The starting design is a 122-residue nanobody that sits against helices and neighbouring loops of its target, a TIGR02453 family protein from Arcobacteraceae.

Target sequence: MTFNGFKKEAIEFLIDLEMNNTKVWFENNRHIWEENILKPNVAFVEEMGETLEMLVPMINAKPKVSGSLFKIYRDTRFSKDKTPMKDKIGIIFWQGGAHRMQSASYYIFYNIEQYYIATGIRTFKPPLLKAYRKYIQNKTNARNLHKILEDIKQKGYKLPDPKYKRLPQGFKEEDEYSYLSKYNAMFGFVTYDIDDVFFTEEIVDKTFKVYQDMDNLREWLYELTLTVED

Starting nanobody: EVQLVESGGGLVQPGGSLRLSCAASGFPFSLRIMGWFRQAPGQEREFVALIGRKPSDTDYEDSAKGRFTISRDNAKNTVYLQMNSLKPEDTGVYFCAAAVFAPRKTEAYSYWGQGTQVTVSS

The predicted pose of the binder on its target:
Amino acid sequence: MTFNGFKKEAIEFLIDLEMNNTKVWFENNRHIWEENILKPNVAFVEEMGETLEMLVPMINAKPKVSGSLFKIYRDTRFSKDKTPMKDKIGIIFWQGGAHRMQSASYYIFYNIEQYYIATGIRTFKPPLLKAYRKYIQNKTNARNLHKILEDIKQKGYKLPDPKYKRLPQGFKEEDEYSYLSKYNAMFGFVTYDIDDVFFTEEIVDKTFKVYQDMDNLREWLYELTLTVED
Amino acid sequence: EVQLVESGGGLVQPGGSLRLSCAASGFPFSLRIMGWFRQAPGQEREFVALIGRKPSDTDYEDSAKGRFTISRDNAKNTVYLQMNSLKPEDTGVYFCAAAVFAPRKTEAYSYWGQGTQVTVSS
């Protein structure tokens, strides 16, 4: 399947969805979602997956919903927004055999206004968080992460805010890299307004450049994930 | 059904003013980018102005800057083009259009009105 850019009709659909966010409306318009969101996203996963083999030979690029494609349905149990469908489209590629959300990953998301491109892990669940804290107790690992994060910032990319105000046990304020312990996620990202490039095949190369610029973080995180105990 | 209906065109002397209106229906107006284009006889449609989802996000072709003002009223689903200091070169059919992002190219606009004639002659 050939990828020729994301579709303007995808953005039109998301606009209409925002004003008509019900299961009945979605089911009556499912064919529009299939033609203009699902199929182009499948093609993107196939094209980008081949491109990402340059960085990760065994990258997980699974062109299906709950593979590399996130579901359109919102989990309303923990959201203030109780509408049944999300207002954004997400795609993930990941390295390794663990769950995609606990693996070193490449992301792209888009909504009606913007798309954003990210590399890393969006949330450490408890086993990975424990491994992360232990891993950065090693000063070489912490220093290497610090250098990677500084390089990402120097290239103009953004980093998340820390999660915790206080240091966890085992970390002291005087330690140079102790600030790293305040995170429960580690990723770099950039956001672009929807533009002409988004609707052409050039979005593949633009996105790949961002992933490549942050690939040292992906590698550092992959090594971390190998330390997670069963 | 989507409709864009322009009004406010007419005959005016050089240096005069006109205010064009475009009433929109059948789509989420407040979430769309709106534009004005003009077409002289025998020519392609040319970009005049656009306004983003935020009223302050505007863009104008060079000859319109300082003379034309695009604005929108989301409560009335209407976009306006205030045209001042009109010149014979401004003569043409003016079209209202809607898009999902803010380019100057006609191909980016999904919906079009039927147009309103503006004639600037001495």

Numbering runs sequentially along each chain, without an antibody scheme. Every structure and outcome here is computed, and none is measured.

The binder's CDR1 residues P28, L31 and R32 gather around target I15, with P28 also reaching target M19 and L31 reaching target E18 and M19. In CDR2, R53 meets target I112 and E113. In CDR3, V100 rests on target I11, E12 and I15, S110 hydrogen-bonds to target E12, and F101 lies against target I194, D195, D196 and F199. All replacements are made in the binder's running best, initially this design.

How does the F101A design compare with the running best in predicted affinity?

Prediction: It falls far short. Alanine removes the ring that lies against target I194 and F199, and no reliable pose emerges. The loss of hydrophobic packing is the likely cause.

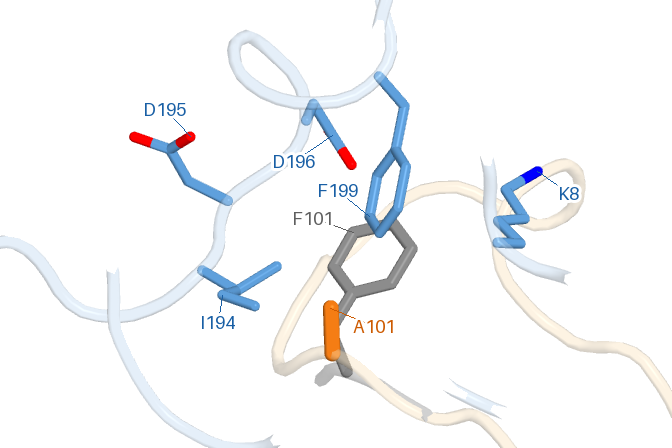
F101A near target K8, I194, D196 and F199, with the old side chain gray, the new one orange and target residues blue. These views use one predicted model apiece and draw its polar contacts as dashes; the text follows the consensus of the predictions, so the two can differ.

Would a design with R32F and V100R bind more weakly than the running best, or more strongly?

Prediction: Much more weakly, most likely. The binder cannot be placed with confidence. A long, charged arginine may fit poorly where valine meets target I11 and I15, but the two replacements cannot be judged separately.

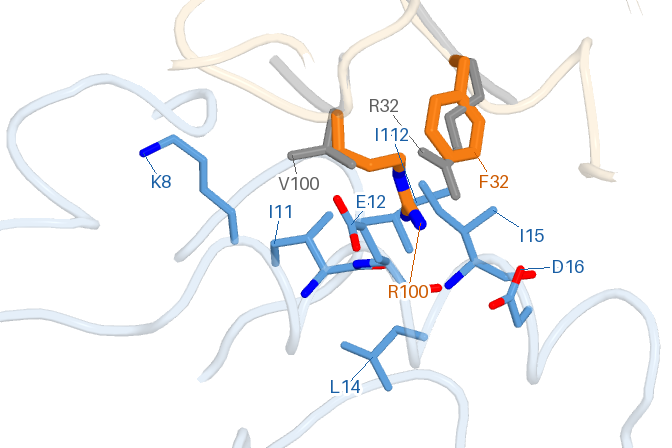
R32F and V100R, overlaid on the earlier pose, near target I11, E12 and I15.

How would F101L change the binder's engagement with the target?

Prediction: It weakens engagement greatly. Leucine is still hydrophobic, yet the pose becomes uncertain. This suggests that the patch around target I194 and F199 needs the breadth and flatness of a ring.

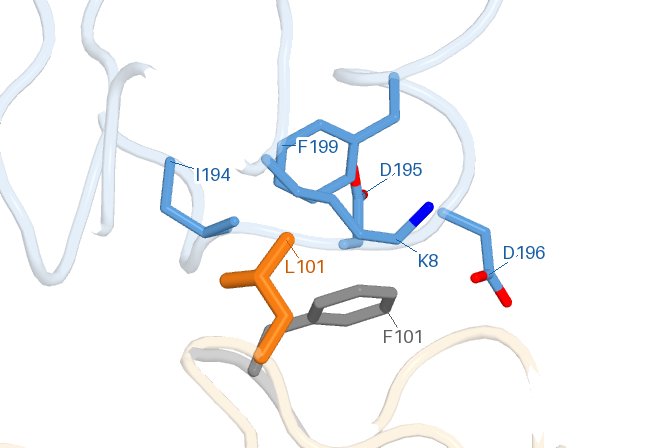
F101L, overlaid on the earlier pose, near target I194, D196 and F199.

If R32N and V100W were adopted, would they be worth keeping?

Prediction: No, modelled binding declines sharply. There is no dependable pose to inspect. Tryptophan may be too bulky for valine's place on the target helix, although the replacement at 32 could also contribute.

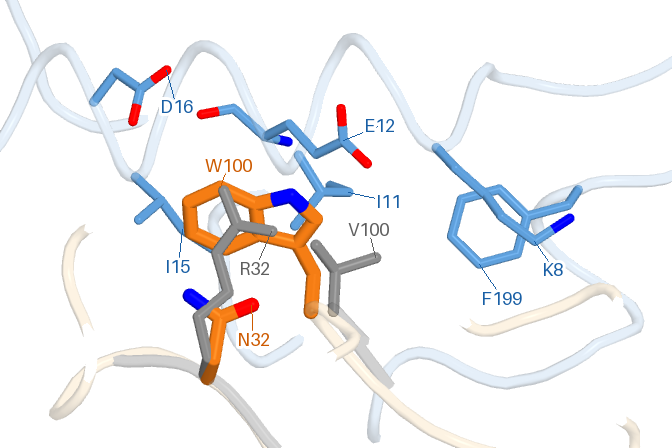
R32N and V100W, overlaid on the earlier pose, near target I11, E12 and I15.

With F101W, is binding tightened or loosened?

Prediction: Seemingly neither. Tryptophan keeps the packing against target I194, D195 and F199, reaches target K8 and hydrogen-bonds to target D196. A larger aromatic group appears to fit, but its new contacts bring no clear gain, so F101 stays.

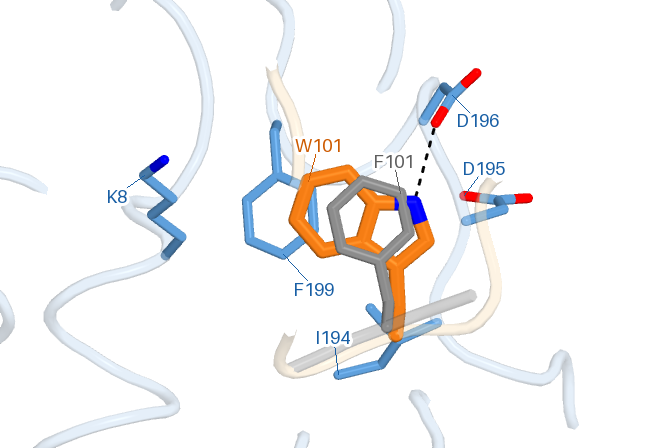
F101W beside target K8, I194, D196 and F199.

How does a design with L31Y and R32E compare with the running best in expected affinity?

Prediction: It does far worse. Both original residues touch target I15, and their replacements leave no trustworthy pose. Tyrosine might crowd the helix, or glutamate might be repelled by target E12 and D16.

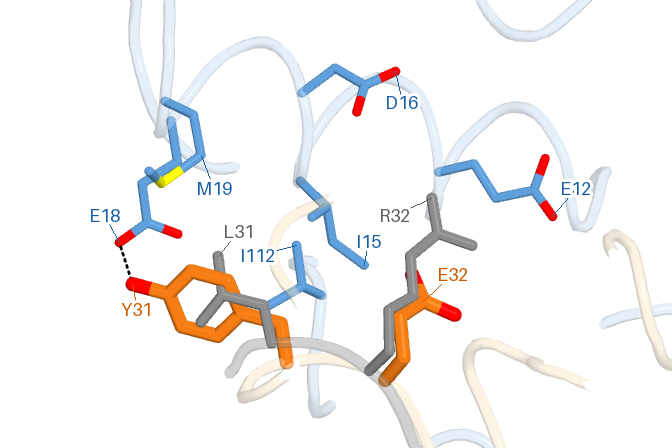
L31Y and R32E near target E12, I15, D16 and M19.

Would R32K with F101N make binding weaker or stronger?

Prediction: Far weaker, most likely. The binder's placement is unresolved. Lysine keeps the charge at 32, while asparagine puts a small polar group where the ring meets target F199. Ring loss is the likelier cause, given F101A and F101L, but it is not isolated here.

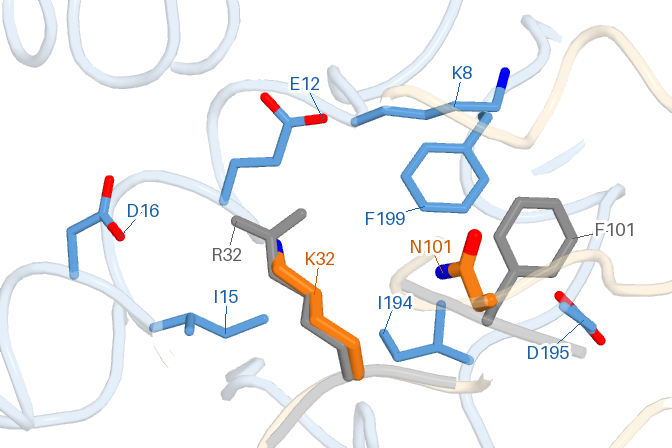
R32K and F101N, overlaid on the earlier pose, near target E12, I15, I194 and F199.

How would V100T and F101L together change engagement?

Prediction: They weaken it severely. Again no convincing pose appears. F101L does this by itself, so the design says little about whether threonine's hydroxyl is tolerated beside target I11 and I15.

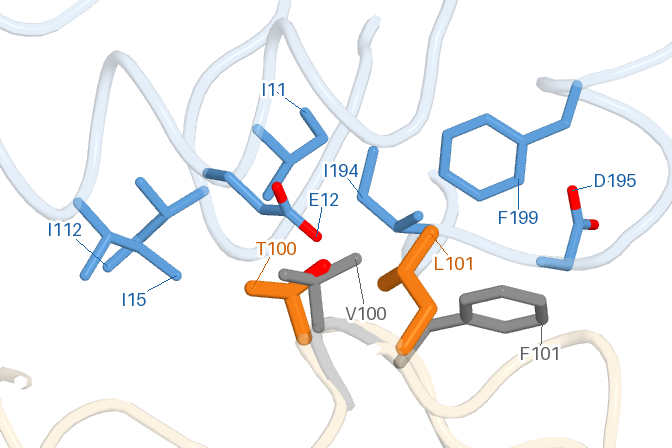
V100T and F101L, overlaid on the earlier pose, near target I11, I15, I194 and F199.

Would P28I be worth keeping for binding purposes?

Prediction: No, expected binding drops steeply. Proline rests on target I15 and M19, whereas isoleucine yields no reliable placement. Since both are nonpolar, proline's compact shape or its restraint of the loop may be what matters.

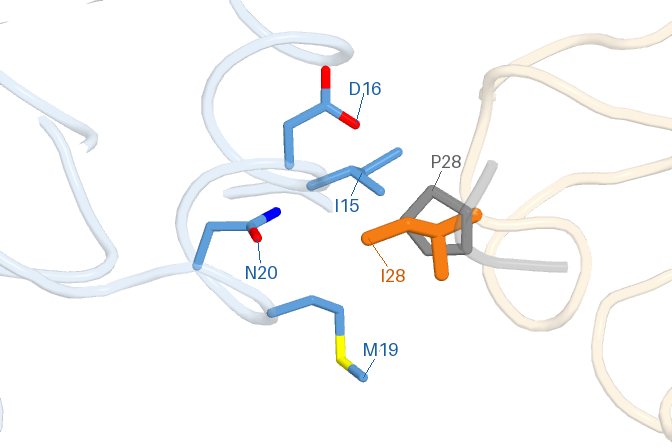
P28I beside target I15, D16 and M19.

Does R53Y tighten or loosen binding?

Prediction: It loosens it greatly, by the look of it. Arginine lies along target I112 and E113 and hydrogen-bonds to the I112 backbone. Tyrosine, stiffer and uncharged, probably cannot reproduce that arrangement, and the pose becomes doubtful. The starting design remains the running best.

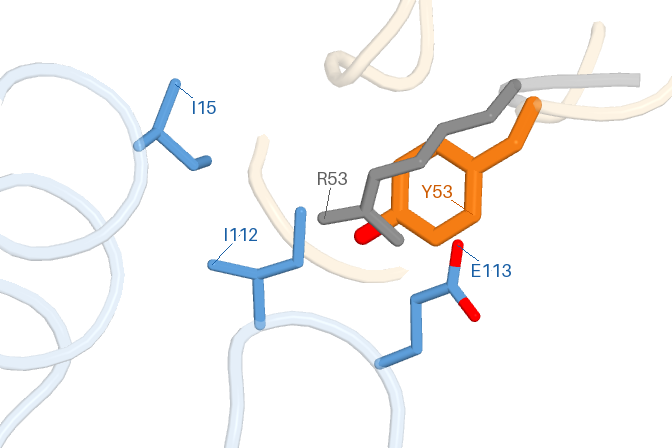
R53Y beside target I15, I112 and E113.

How does the F101Y design compare with the running best in predicted affinity?

Prediction: It outperforms it and becomes the running best. Tyrosine preserves the ring's packing, extends it to target K8 and hydrogen-bonds to target D196. Binder K105 also gains a salt bridge to that aspartate. A hydroxyl-bearing ring seems well suited to a hydrophobic patch with an acidic edge. Tryptophan also hydrogen-bonds there without a gain, so the exact fit or the salt bridge may make the difference.

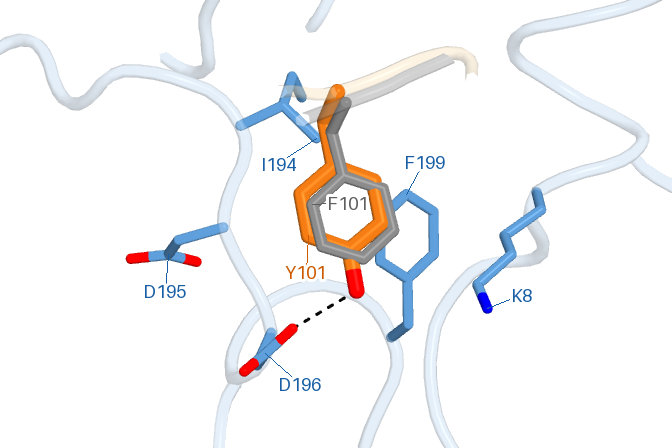
F101Y beside target K8, I194, D196 and F199.

Would adding P103S and T106V give weaker or stronger binding?

Prediction: Much stronger, most likely, and both join Y101 in the running best. Proline only grazes target D196, whereas serine hydrogen-bonds to it, and binder K105 now packs against it too. Meanwhile, binder R32 loses its packing on target I15, and binder S110 its hydrogen bond to target E12. Neither residue at 106 makes steady contact with the target. The contacts point toward serine, but valine could act through loop shape, so the credit belongs to the pair.

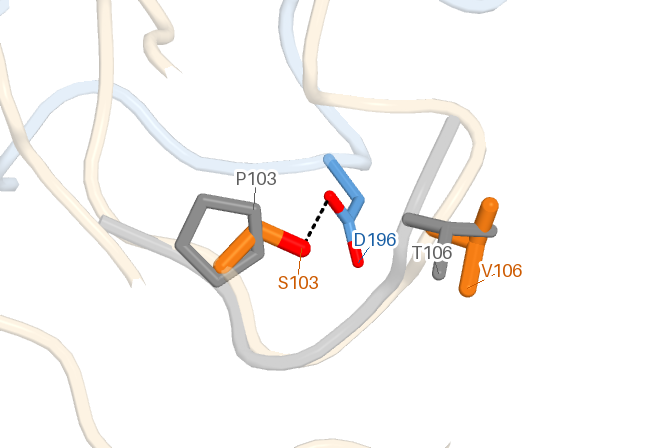
P103S and T106V with target D196.

How would L31K change the binder's engagement?

Prediction: It leaves engagement about the same. Lysine still touches target I15 and forms a salt bridge with target E18, but gives up leucine's packing on target M19. The exchange appears to balance out, and L31 stays.

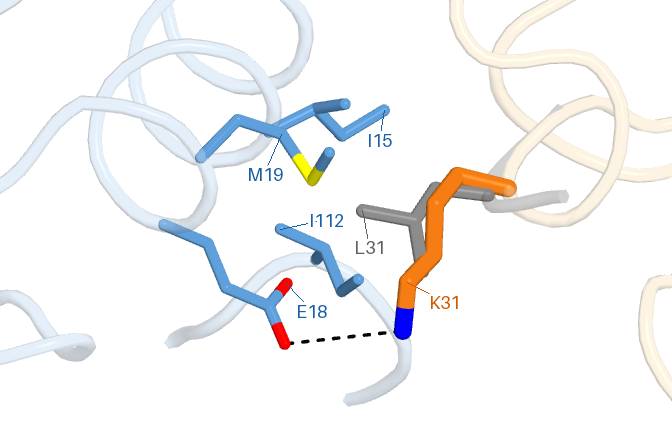
L31K beside target I15, E18 and M19.

If R53Y were adopted in the present running best, would it be worth keeping?

Prediction: No, modelled binding declines. Tyrosine leans on target E113 but loses both the packing and the backbone hydrogen bond at target I112. Target E12 gains a salt bridge from binder R32 and a hydrogen bond from binder Y111, apparently too little to compensate.

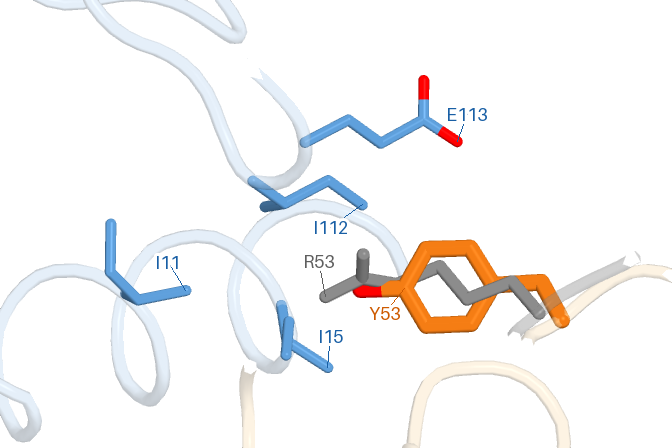
R53Y near target I11, I15, I112 and E113.

With R53Q, is binding tightened or loosened?

Prediction: Loosened, by the look of it, so R53 stays. Glutamine loses the hold on target I112 and only brushes E113, while binder L31 loses its packing on target E18 and M19. Glutamine can donate hydrogen bonds, which suggests that arginine's reach or charge is also needed.

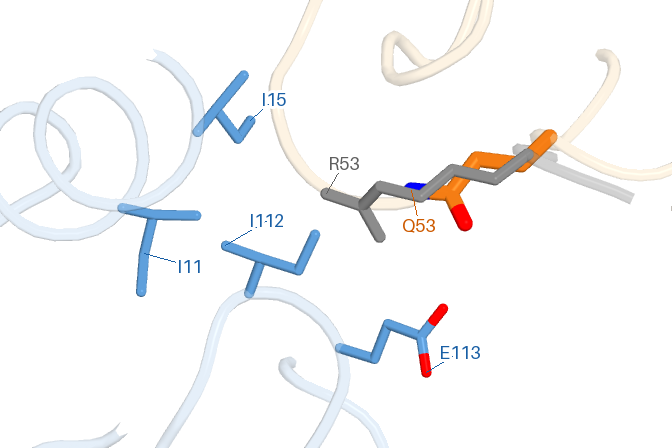
R53Q near target I15, I112 and E113.

How does the R32W design compare with the running best in expected affinity?

Prediction: It comes out ahead and is kept. In the running best, arginine only skims target E12, I15 and D16. Tryptophan settles against E12 and I15, plausibly covering more nonpolar surface, although binder L31 loses its packing on target E18. The earlier poor designs that change position 32 each carry another replacement, so they do not show that arginine is required.

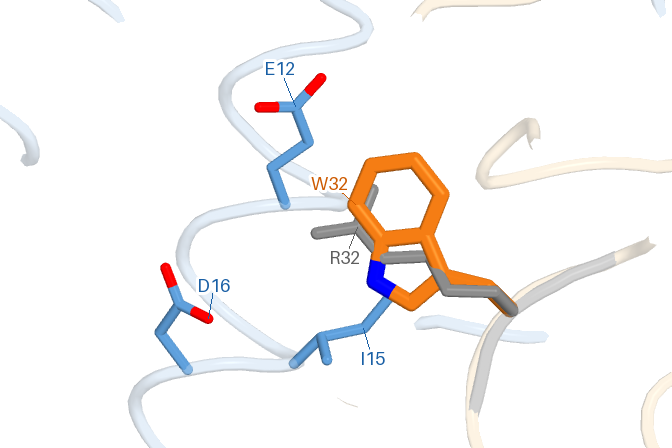
R32W beside target E12, I15 and D16.

The best design overall carries R32W, F101Y, P103S and T106V. It is predicted to bind far better than the start, with a confidently modelled interface.

Final nanobody: EVQLVESGGGLVQPGGSLRLSCAASGFPFSLWIMGWFRQAPGQEREFVALIGRKPSDTDYEDSAKGRFTISRDNAKNTVYLQMNSLKPEDTGVYFCAAAVYASRKVEAYSYWGQGTQVTVSS

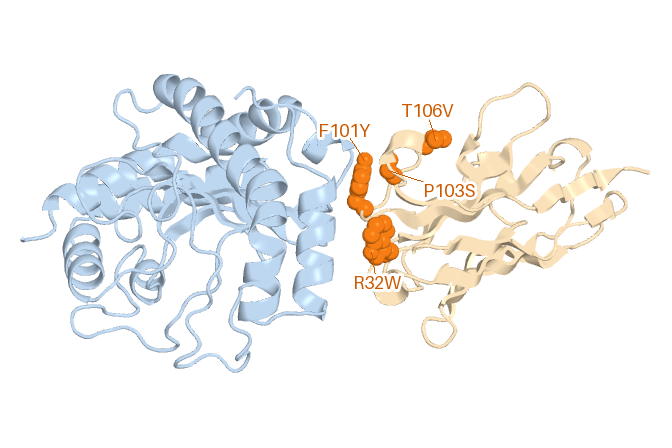
The whole final complex, with the target pale blue, the binder pale orange and side chains that differ from the start as orange spheres.

The predictions favor a binder that covers the target helix around I15 with largely nonpolar side chains: proline at 28, leucine at 31, tryptophan at 32 and valine at 100. Lysine serves about as well at 31, where it pairs with target E18. Against target I194 and F199, they favor an aromatic ring at binder position 101, preferably tyrosine, with binder Y101, S103 and K105 all offering polar partners to target D196. The benefit of S103 is seen only together with V106. At binder position 53, they favor arginine, which reaches the backbone of target I112.

They argue against nonaromatic residues at 101, isoleucine at 28, and tyrosine or glutamine at 53. Large side chains at 100, and tyrosine at 31 with glutamate at 32, also look risky, though that evidence comes only from paired replacements.